Interviewer: The target is a bacterial Cof-type HAD-IIB family hydrolase.

Target sequence: MICCVKEYSIEEVMEEQYKMSVETRILFTDLDGTLLNDHKEVTSGNQAAIDEALACGHKIVVCTGRPLASARVCAAKAGLDKEGCYVICFNGGQIYDPYHEKTVYGKTFSKETAAKIIGEAMKRDLHIQSYSDTHILSARDTEELHRYAKINQLPYKVVECAADVVPEDPYKLIAITPAEQKEKNICFQKEVISQYAGEVHSFFSNDCYQEIVPEGISKGFAVRWFCDYLGIPIENSVAAGDAQNDVEMLKAAHVGAVMCNAFPGIAEYGNYVTEHDNNHDGVAEIIHKFILKDA

Starting minibinder sequence: SDQEDFVDDYVRFRRENPELFSEDDFSNEGVYRFMRRYAAERFGPDSPEHQEFMRENGFLPSDDDDEDDRRRRRGRIMSLIEDRLLE

Co-folded model of the target and the binder:
């Protein structure tokens, strides 16, 4: 009689238990409306939970639509410039390590394509601009530039030609019209931006502003890429968000935690809704439940 | 009006916190967050008046309107904010 032995190995069970006992977990959190309260501050409860997660070796990643300069300031004020903290900015286009002061990922589109887009905008008398690390860049000293810079409290430089607007491959361009000329910007999207499908796409953040970005960039892409980069399984990922630009992040992470204060319609894209809002330690709730696993 | 009071509150916040302000704060979602705060302080959180104020400004849906109607109402409040920021 031959005895048949079932071979699900002690090694496989122990490997799985070892992963669970020492696995690093990672939180991807938006700033505004999520980690930050309505006064742009991190609550003491959220800060305490973050500090505990970092002390356990977990990672905390800020994910924002902000450019690096603004995101860096906000991360620093929130105490998220420590070892184990990272910043995803430009809605997933750039990933920055503030502790080591280096960019670990960046996706741009070619400055040659950008210069062609800028040239087409100039032919149509359509304001278009780019960004350096510190300034708005524009080939024309337009009223749209002045209004944008004043509203957003950003410095700008007027440069001599279209090529100088994009001295490097850009993370984004913005085409701007006055509200009464919004059809010009819509036509620009349909007639010009569409020719570069596969390299860029665009969207309107309001009726006046068309944002032109690399194809494939999203917070969801950044979650998957960064987990792979750090060697953290996607099953160990948690996302926290409140807005439409968080939907890709919420879907990409294993736990998609939607803030109870989220913009209407966002909750359907996650698999958890917080009991506490951004003013009352909602991110701490997420950390204790899914990162520390002590609630 | 409550709209004008909200716009004053928004502009004051930005002037007091220039380094924290970003282009996201002038998006639909950004204005929603500030308006939600204003309405909670003015009317009490989750009160009928709070919800009606948010709805009147296009930030909550109702059975009687569509997205174009809401977009137009949001556009009006966004224009008021822009005008005040440019003063």
């Amino acid at each position: 009689m031959i005895c048949c032995v079932k071979e699900y190995s002690i090694e496989e069970v122990m490997e799985e238990q070892y992963k669970m006992s020492v696995e690093t977990r990672i939180l991807f959190t938006d700033l505004d409306g999520t980690l930050l309260n309505d006064h742009k501050e991190v609550t003491s409860g959220n800060q305490a939970a973050i500090d505990e997660a970092l002390a356990c070796g977990h990672k905390i990643v800020v994910c924002t639509g902000r450019p690096l300069a603004s995101a860096r300031v906000c991360a620093a004020k929130a105490g998220l410039d420590k070892e184990g903290c990272y910043v995803i900015c430009f809605n997933g286009g750039q990933i920055y390590d503030p502790y080591h002061e280096k960019t670990v990922y960046g996706k741009t589109f070619s400055k040659e394509t950008a210069a062609k887009i800028i040239g087409e905008a100039m032919k149509r008398d359509l304001h278009i601009q780019s960004y350096s690390d510190t300034h708005i860049l524009s080939a024309r000293d337009t009223e749209e530039l002045h209004r944008y810079a004043k509203i957003n409290q950003l410095p700008y430089k007027v440069v001599e030609c279209a090529a100088d607007v994009v001295p490097e491959d850009p993370y984004k361009l913005i085409a701007i019209t006055p509200a009464e000329q919004k059809e010009k910007n819509i036509c620009f999207q349909k007639e010009v931006i569409s020719q570069y499908a596969g390299e860029v796409h665009s969207f309107f953040s309001n009726d006046c502003y068309q944002e032109i970005v690399p194809e494939g960039i999203s917070k969801g892409f950044a979650v998957r890429w960064f987990c792979d980069y750090l060697g953290i399984p996607i099953e160990n990922s948690v996302a926290a968000g409140d807005a439409q630009n968080d939907v890709e992040m919420l879907k990409a992470a294993h736990v998609g935690a939607v803030m109870c204060n989220a913009f209407p319609g966002i909750a359907e894209y996650g698999n958890y809704v917080t009991e506490h809002d951004n003013n009352h330690d909602g991110v701490a709730e997420i950390i204790h439940k899914f990162i520390l696993k002590d609630a | 009006s409550d709209q004008e009071d909200f716009v004053d509150d928004y502009v004051r916040f930005r002037r007091e916190n220039p380094e924290l302000f970003s282009e996201d704060d002038f998006s639909n979602e950004g204005v929603y967050r500030f308006m939600r705060r204003y309405a909670a302080e003015r009317f009490g959180p989750d009160s009928p008046e709070h919800q009606e104020f948010m709805r009147e400004n296009g930030f909550l849906p109702s059975d009687d309107d569509d997205e174009d109607d809401r977009r137009r109402r949001r556009g009006r409040i966004m224009s008021l904010i822009e005008d005040r920021l440019l003063e």

Designer: All structures and binding outcomes here are computed predictions, not measurements.

Interviewer: The first trial changes binder Arg14 to Tyr and Glu29 to Gln. Arg14 hydrogen-bonds to the backbone of target Ile151, while Glu29 rests against target Ala243 and Phe263. Does this do anything to binding?

Designer: Yes, it strengthens predicted binding, so this becomes the template, the design that further edits build on. Tyr14 keeps the backbone bond and adds one to target Gln153, which may help. Gln29 keeps the same neighbors, and neither edit can be credited alone.

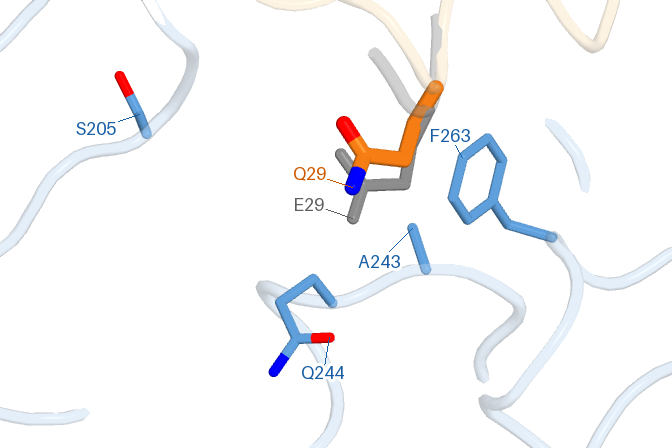
Glu29 to Gln near target Ala243 and Phe263, with the old side chain gray, the new one orange and target residues blue. Throughout, dashed lines are the polar contacts of just the one model drawn; the discussion ignores those that don't recur across predictions.

Interviewer: Next come Asn28 to Ser, Arg71 to Phe and Glu82 to Val. The first two positions graze target Asp207, and Glu82 forms a salt bridge with target Arg147. Is recognition compromised?

Designer: Yes, predicted recognition suffers, and the template stays. Phe71 lies against target Lys182 and Asp207, while Val82 keeps only target Ile151. Losing the salt bridge may outweigh the added packing.

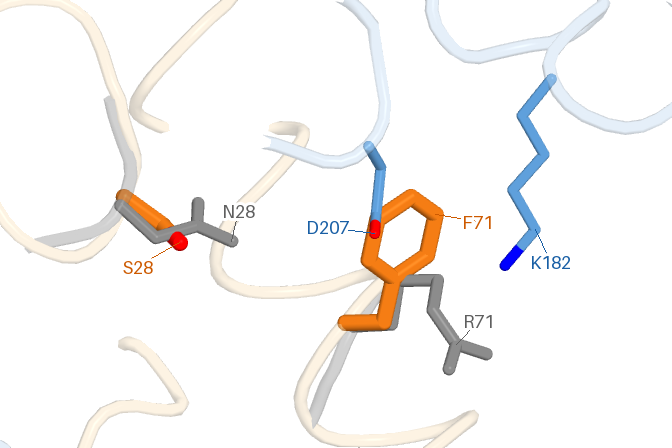
Arg71 to Phe and Asn28 to Ser, with target Lys182 and Asp207.

Interviewer: Binder Glu19 has no steady partner here, while Leu86 touches target Arg147 and Lys150. Are Glu19 to Arg and Leu86 to Gln expected to increase affinity?

Designer: No, a large decrease is expected. Arg19 only brushes target Gln153, and Gln86 loses both packing and a backbone hydrogen bond with target Lys150. Leucine may better suit the nonpolar stems of those basic side chains.

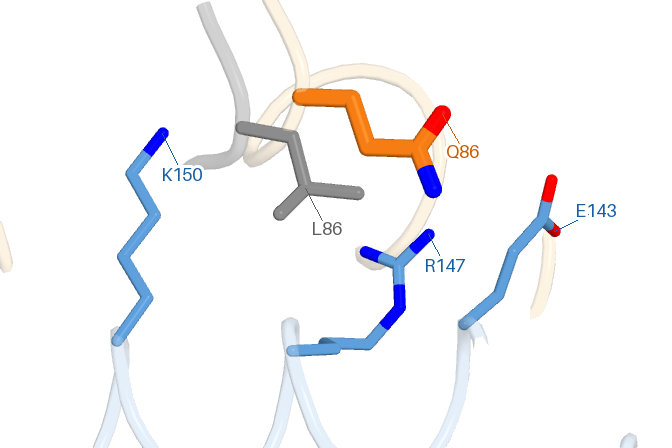
Leu86 to Gln beside target Arg147 and Lys150.

Interviewer: Take Glu19 to Gly with Leu20 to Phe, where the leucine leans on target Lys40. Does that improve binding, or is it a liability?

Designer: It's a predicted liability, so the pair is dropped. Phe20 adds target Lys77 and Arg66 as partners, and the Gly19 backbone bonds to target Gln153. However, binder Tyr14 trades its bonds to target Ile151 and Gln153 for one to Lys150, and binder Leu85 leaves Ile151. Those losses might cancel the local gains.

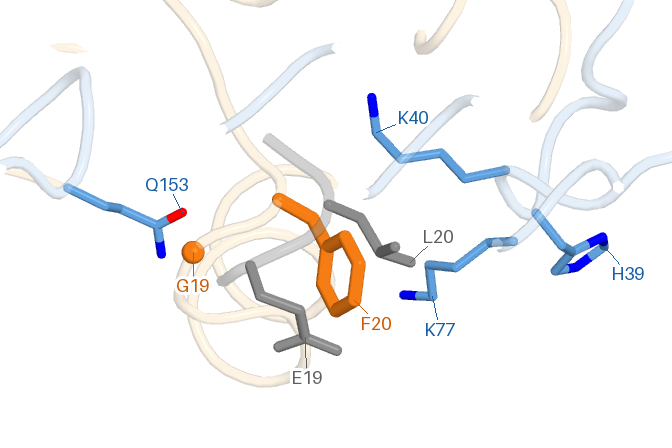
Leu20 to Phe and Glu19 to Gly, with target Lys40, Lys77 and Gln153.

Interviewer: Now Leu20 to Phe comes with Phe13 to Leu and Tyr32 to Glu. Phe13 touches target His39 and Lys40, and Tyr32 contacts target Ala262, Phe263 and Pro264. Is this variant worse at binding than the template?

Designer: No, it is predicted to be better, and all three edits carry forward. Phe20, in the loop after the binder's first helix, nestles among target Leu36, Lys40, Cys74 and Lys77, its backbone bonding to Arg66. Leu13 keeps both neighbors, and Glu32 keeps only Phe263. Filling that pocket plausibly helps, though the previous trial suggests the ring's benefit depends on accompanying edits.

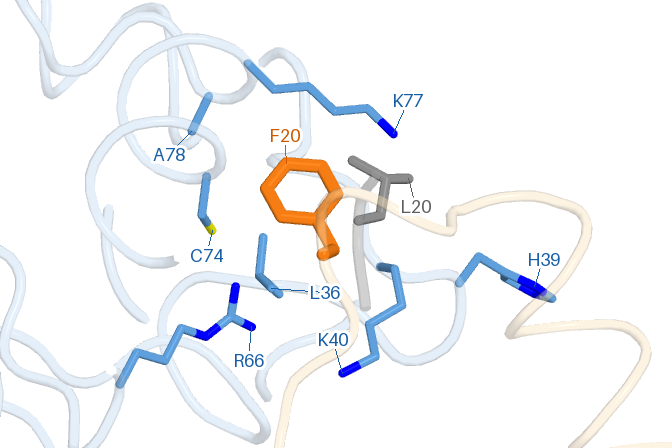
Leu20 to Phe among target Leu36, Lys40, Cys74 and Lys77.

Interviewer: Binder Phe20 occupies that pocket, Glu82 pairs with target Arg147, and Leu86 touches target Arg147, Lys150 and Ile151. Would Phe20 to Tyr, Glu82 to Asp and Leu86 to Phe make binding worse or better?

Designer: Worse, in the prediction. Tyr20 adds hydrogen bonds to the backbone of target Lys77 and Ala78, and Asp82 keeps the salt bridge. But Asp82 and Phe86 both lose Ile151, and binder Glu23 loses its bond to target Tyr148. The new bonds may not repay those losses.

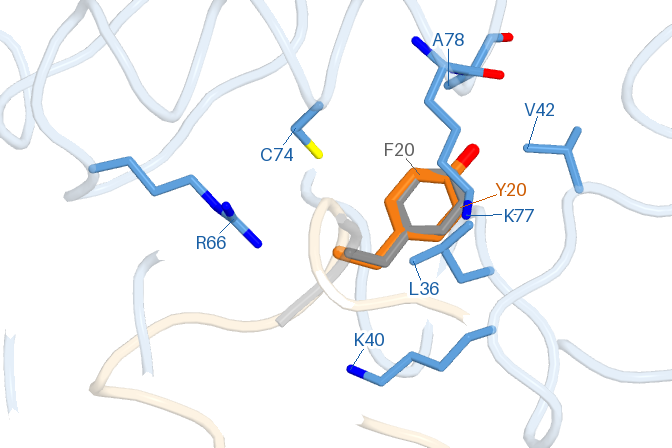
Phe20 to Tyr near target Cys74, Lys77 and Ala78.

Interviewer: What about Phe20 to Met in the pocket, plus Phe34 to Tyr, where the old ring touches target Lys40? Do they affect binding at all?

Designer: Not really, they're predicted to be neutral, and the template stays. Met20 keeps the same pocket partners, while Tyr34 only skims target Asp38. A long, flexible, nonpolar side chain seems able to stand in for Phe20.

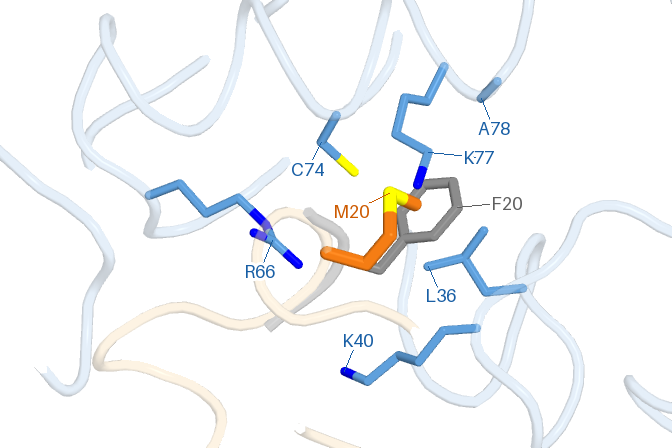
Phe20 to Met among target Leu36, Lys40, Cys74 and Lys77.

Interviewer: Then the same pocket gets Phe20 to Leu, alongside Val31 to Ile at a position with no stable target contact. Does that compromise recognition?

Designer: Yes, modelled recognition is compromised. Leu20 no longer reaches target Leu36, and Ile31 finds no partner. Since phenylalanine and methionine both touch Leu36 in this template, reach may matter more than aromaticity.

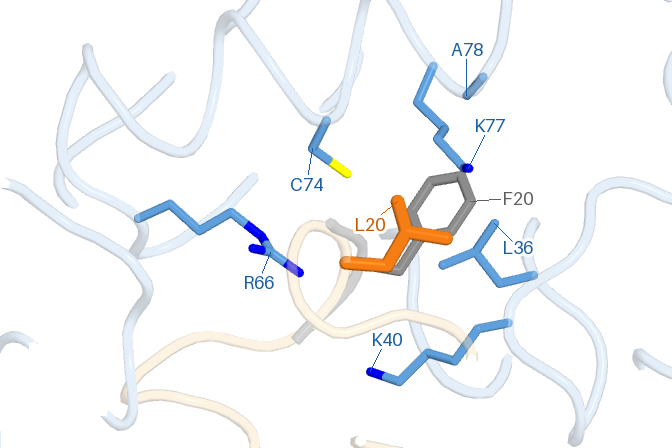
Phe20 to Leu, with target Leu36, Lys40 and Cys74.

Interviewer: In the binder's loop, Glu19 now touches target Val73 and pairs with Lys77, while Ser22 hydrogen-bonds to target Arg66. Should Glu19 to Gly and Ser22 to Gly increase affinity?

Designer: Yes, an increase is expected, and this becomes the template. The Gly19 backbone bonds to target Gln153, and Gly22 makes only glancing contacts. Binder Glu23 now meets target Pro67, and binder Asp24 meets target Arg66. Glycine's backbone freedom may let the loop settle better, although Gly19 also appeared in a losing pair, so context seems to matter.

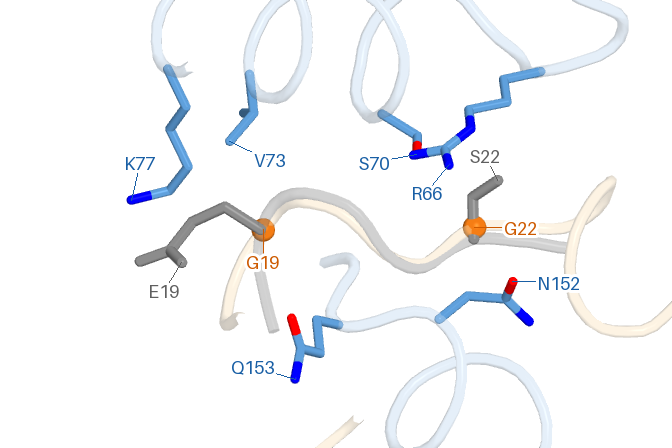
Glu19 to Gly and Ser22 to Gly, with target Arg66, Lys77 and Gln153.

Interviewer: Binder Arg12 has no regular target partner, and Met78 just brushes target Asn206. Are Arg12 to Glu and Met78 to Gln an improvement or a liability?

Designer: Neither, as computed binding is about the same, and they aren't kept. The contacts are unchanged, so these positions are probably too peripheral to matter much.

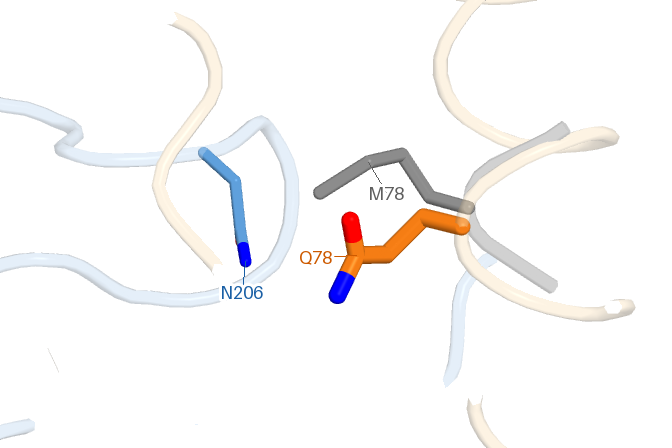
Met78 to Gln beside target Asn206.

Interviewer: Consider Asp65 to Leu, Asp68 to Glu and Gly75 to Ile. Neither aspartate steadily contacts the target, and Gly75 grazes target Asp207. Does this variant bind worse than the template?

Designer: Yes, it is predicted to be far worse. It has no reliable placement on the target, so contacts can't explain the result. Isoleucine might crowd the fourth helix's approach, but that is a guess.

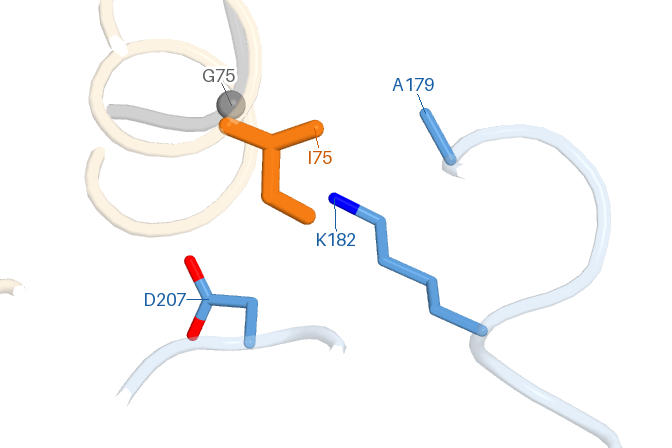
Gly75 to Ile, overlaid on the template's pose, near target Ala179, Lys182 and Asp207.

Interviewer: Binder Glu23 hydrogen-bonds to target Tyr131 and Tyr148 and pairs with Lys172. Binder Arg37 pairs with target Asp38, and binder Ser79 skims target Ala179. Would Glu23 to Ile, Arg37 to Tyr and Ser79 to Asn make binding worse or better?

Designer: Far worse, by prediction. Ile23 lies against target Tyr209 and Glu211, Tyr37 still touches Asp38, and Asn79 has no lasting contact. Both salt bridges and the bonds to the target tyrosines disappear, and packing is probably a poor substitute at such polar sites.

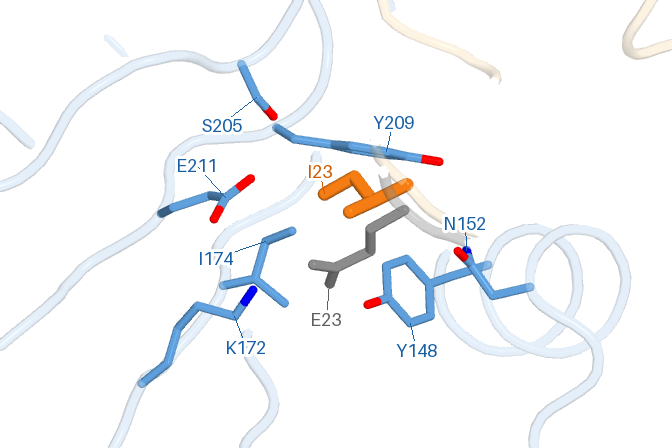
Glu23 to Ile among target Tyr148, Lys172, Tyr209 and Glu211.

Interviewer: Next are Phe20 to Glu, Asp24 to Phe and Phe26 to Asn. Phe20 fills its pocket, Asp24 bonds with target Thr64 and Arg66, and Phe26 rests on target Ile151 and Asn152. Does binding change?

Designer: Yes, predicted binding weakens greatly. Glu20 pairs with target Lys77 but gives up Leu36, Cys74 and Ala78. Phe24 loses the hydrogen bond and salt bridge, and Asn26 keeps only a backbone bond to target Asn206. Each swap plausibly mismatches its site, though their shares can't be separated.

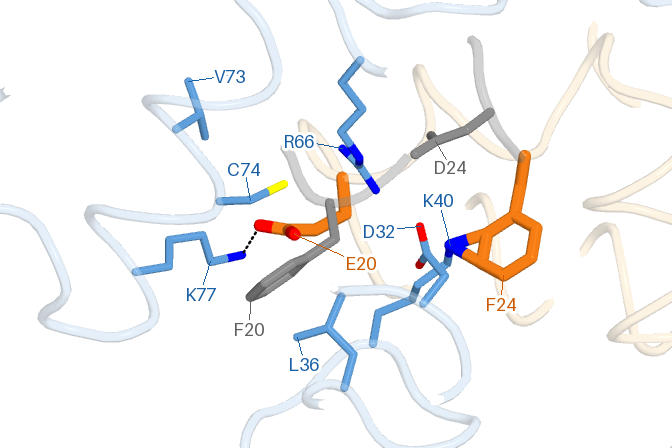
Phe20 to Glu and Asp24 to Phe, with target Asp32, Leu36, Arg66 and Lys77.

Interviewer: Binder Asn17 touches target Lys40, binder Gln29 now hydrogen-bonds to target Gln244 and Asn245, and binder Leu86 sits against target Arg147, Lys150 and Ile151. Do Asn17 to Tyr, Gln29 to His and Leu86 to Val compromise recognition?

Designer: Yes, predicted recognition is severely compromised. Tyr17 gains bonds to target His39 and Glu41, but His29 loses the glutamine's hydrogen bonds, and Val86 trades packing against Lys150 for a backbone bond. Histidine's ring may be unable to reproduce the amide's geometry.

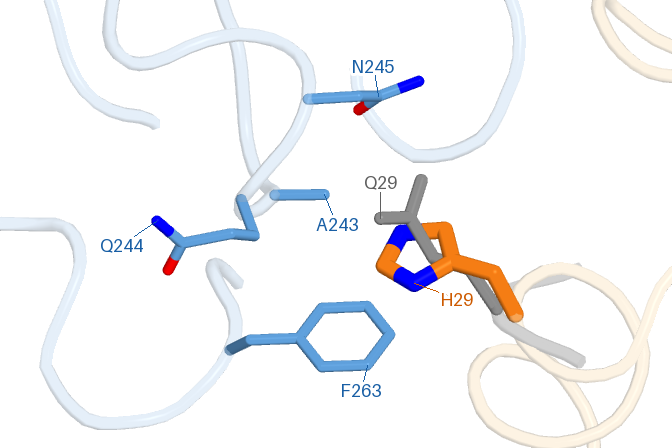
Gln29 to His near target Gln244, Asn245 and Phe263.

Interviewer: Met78 to Gln returns with Pro61 to Lys. The methionine grazes target Asn206, and the proline has no steady partner. Is higher affinity expected?

Designer: No, essentially no change is expected, and the template stays. Gln78 sits more snugly against Asn206, while Lys61 finds no partner. That extra contact apparently adds little.

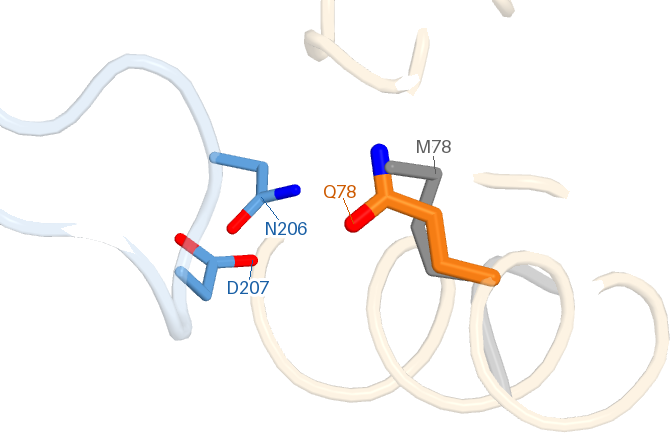
Met78 to Gln, with target Asn206 and Asp207.

Interviewer: What of Leu13 to Met, Arg42 to Lys and Pro45 to Glu? Only Leu13 steadily touches the target, at His39 and Lys40. Do they improve binding, or are they a liability?

Designer: They're a large predicted liability. No dependable bound arrangement emerges, so the cause is unclear. Even edits away from the interface might disturb the binder's shape.

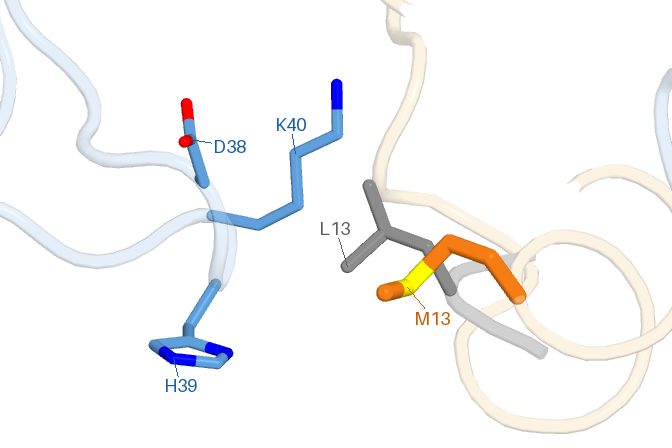
Leu13 to Met beside target Asp38, His39 and Lys40.

Interviewer: Which design is best overall?

Designer: The template from the ninth trial, predicted to bind far better than the start, with a confidently modelled interface. It carries Phe13 to Leu, Arg14 to Tyr, Glu19 to Gly, Leu20 to Phe, Ser22 to Gly, Glu29 to Gln and Tyr32 to Glu.

Final sequence: SDQEDFVDDYVRLYRENPGFFGEDDFSNQGVERFMRRYAAERFGPDSPEHQEFMRENGFLPSDDDDEDDRRRRRGRIMSLIEDRLLE

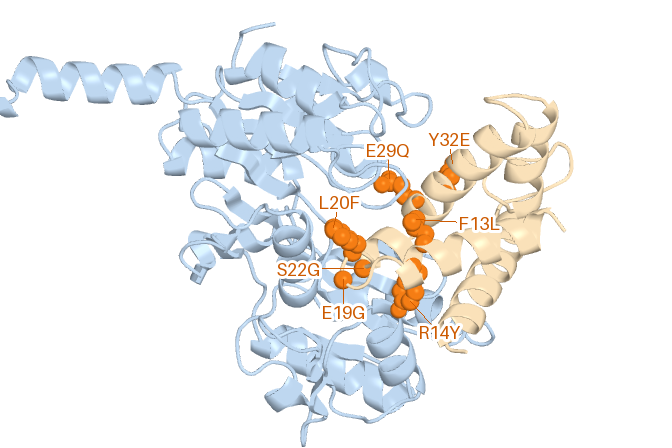
The final complex, with the target pale blue, the binder pale orange and side chains that differ from the start as orange spheres.

Interviewer: So what does this target want from a binder?

Designer: Because edits came in groups, preferences at single positions are inferences. The predictions favor a large nonpolar side chain at binder position 20, phenylalanine or perhaps methionine, reaching target Leu36 and Cys74. In the same loop, they favor glycines at 19 and 22 together, Glu23 facing target Lys172 and Tyr148, Asp24 facing target Arg66, and Phe26 against target Ile151.

On the binder's helices, they favor hydrogen bonds from Tyr14 to target Gln153 and from Gln29 to target Gln244 and Asn245. They also favor salt bridges from Arg37 to target Asp38 and from Glu82 to target Arg147, with Leu86 against target Lys150 and Ile151.

They disfavor a charged or shorter residue at 20, trading salt bridges for hydrophobic bulk, and replacing Leu86. Bulk at binder position 75 also deserves caution.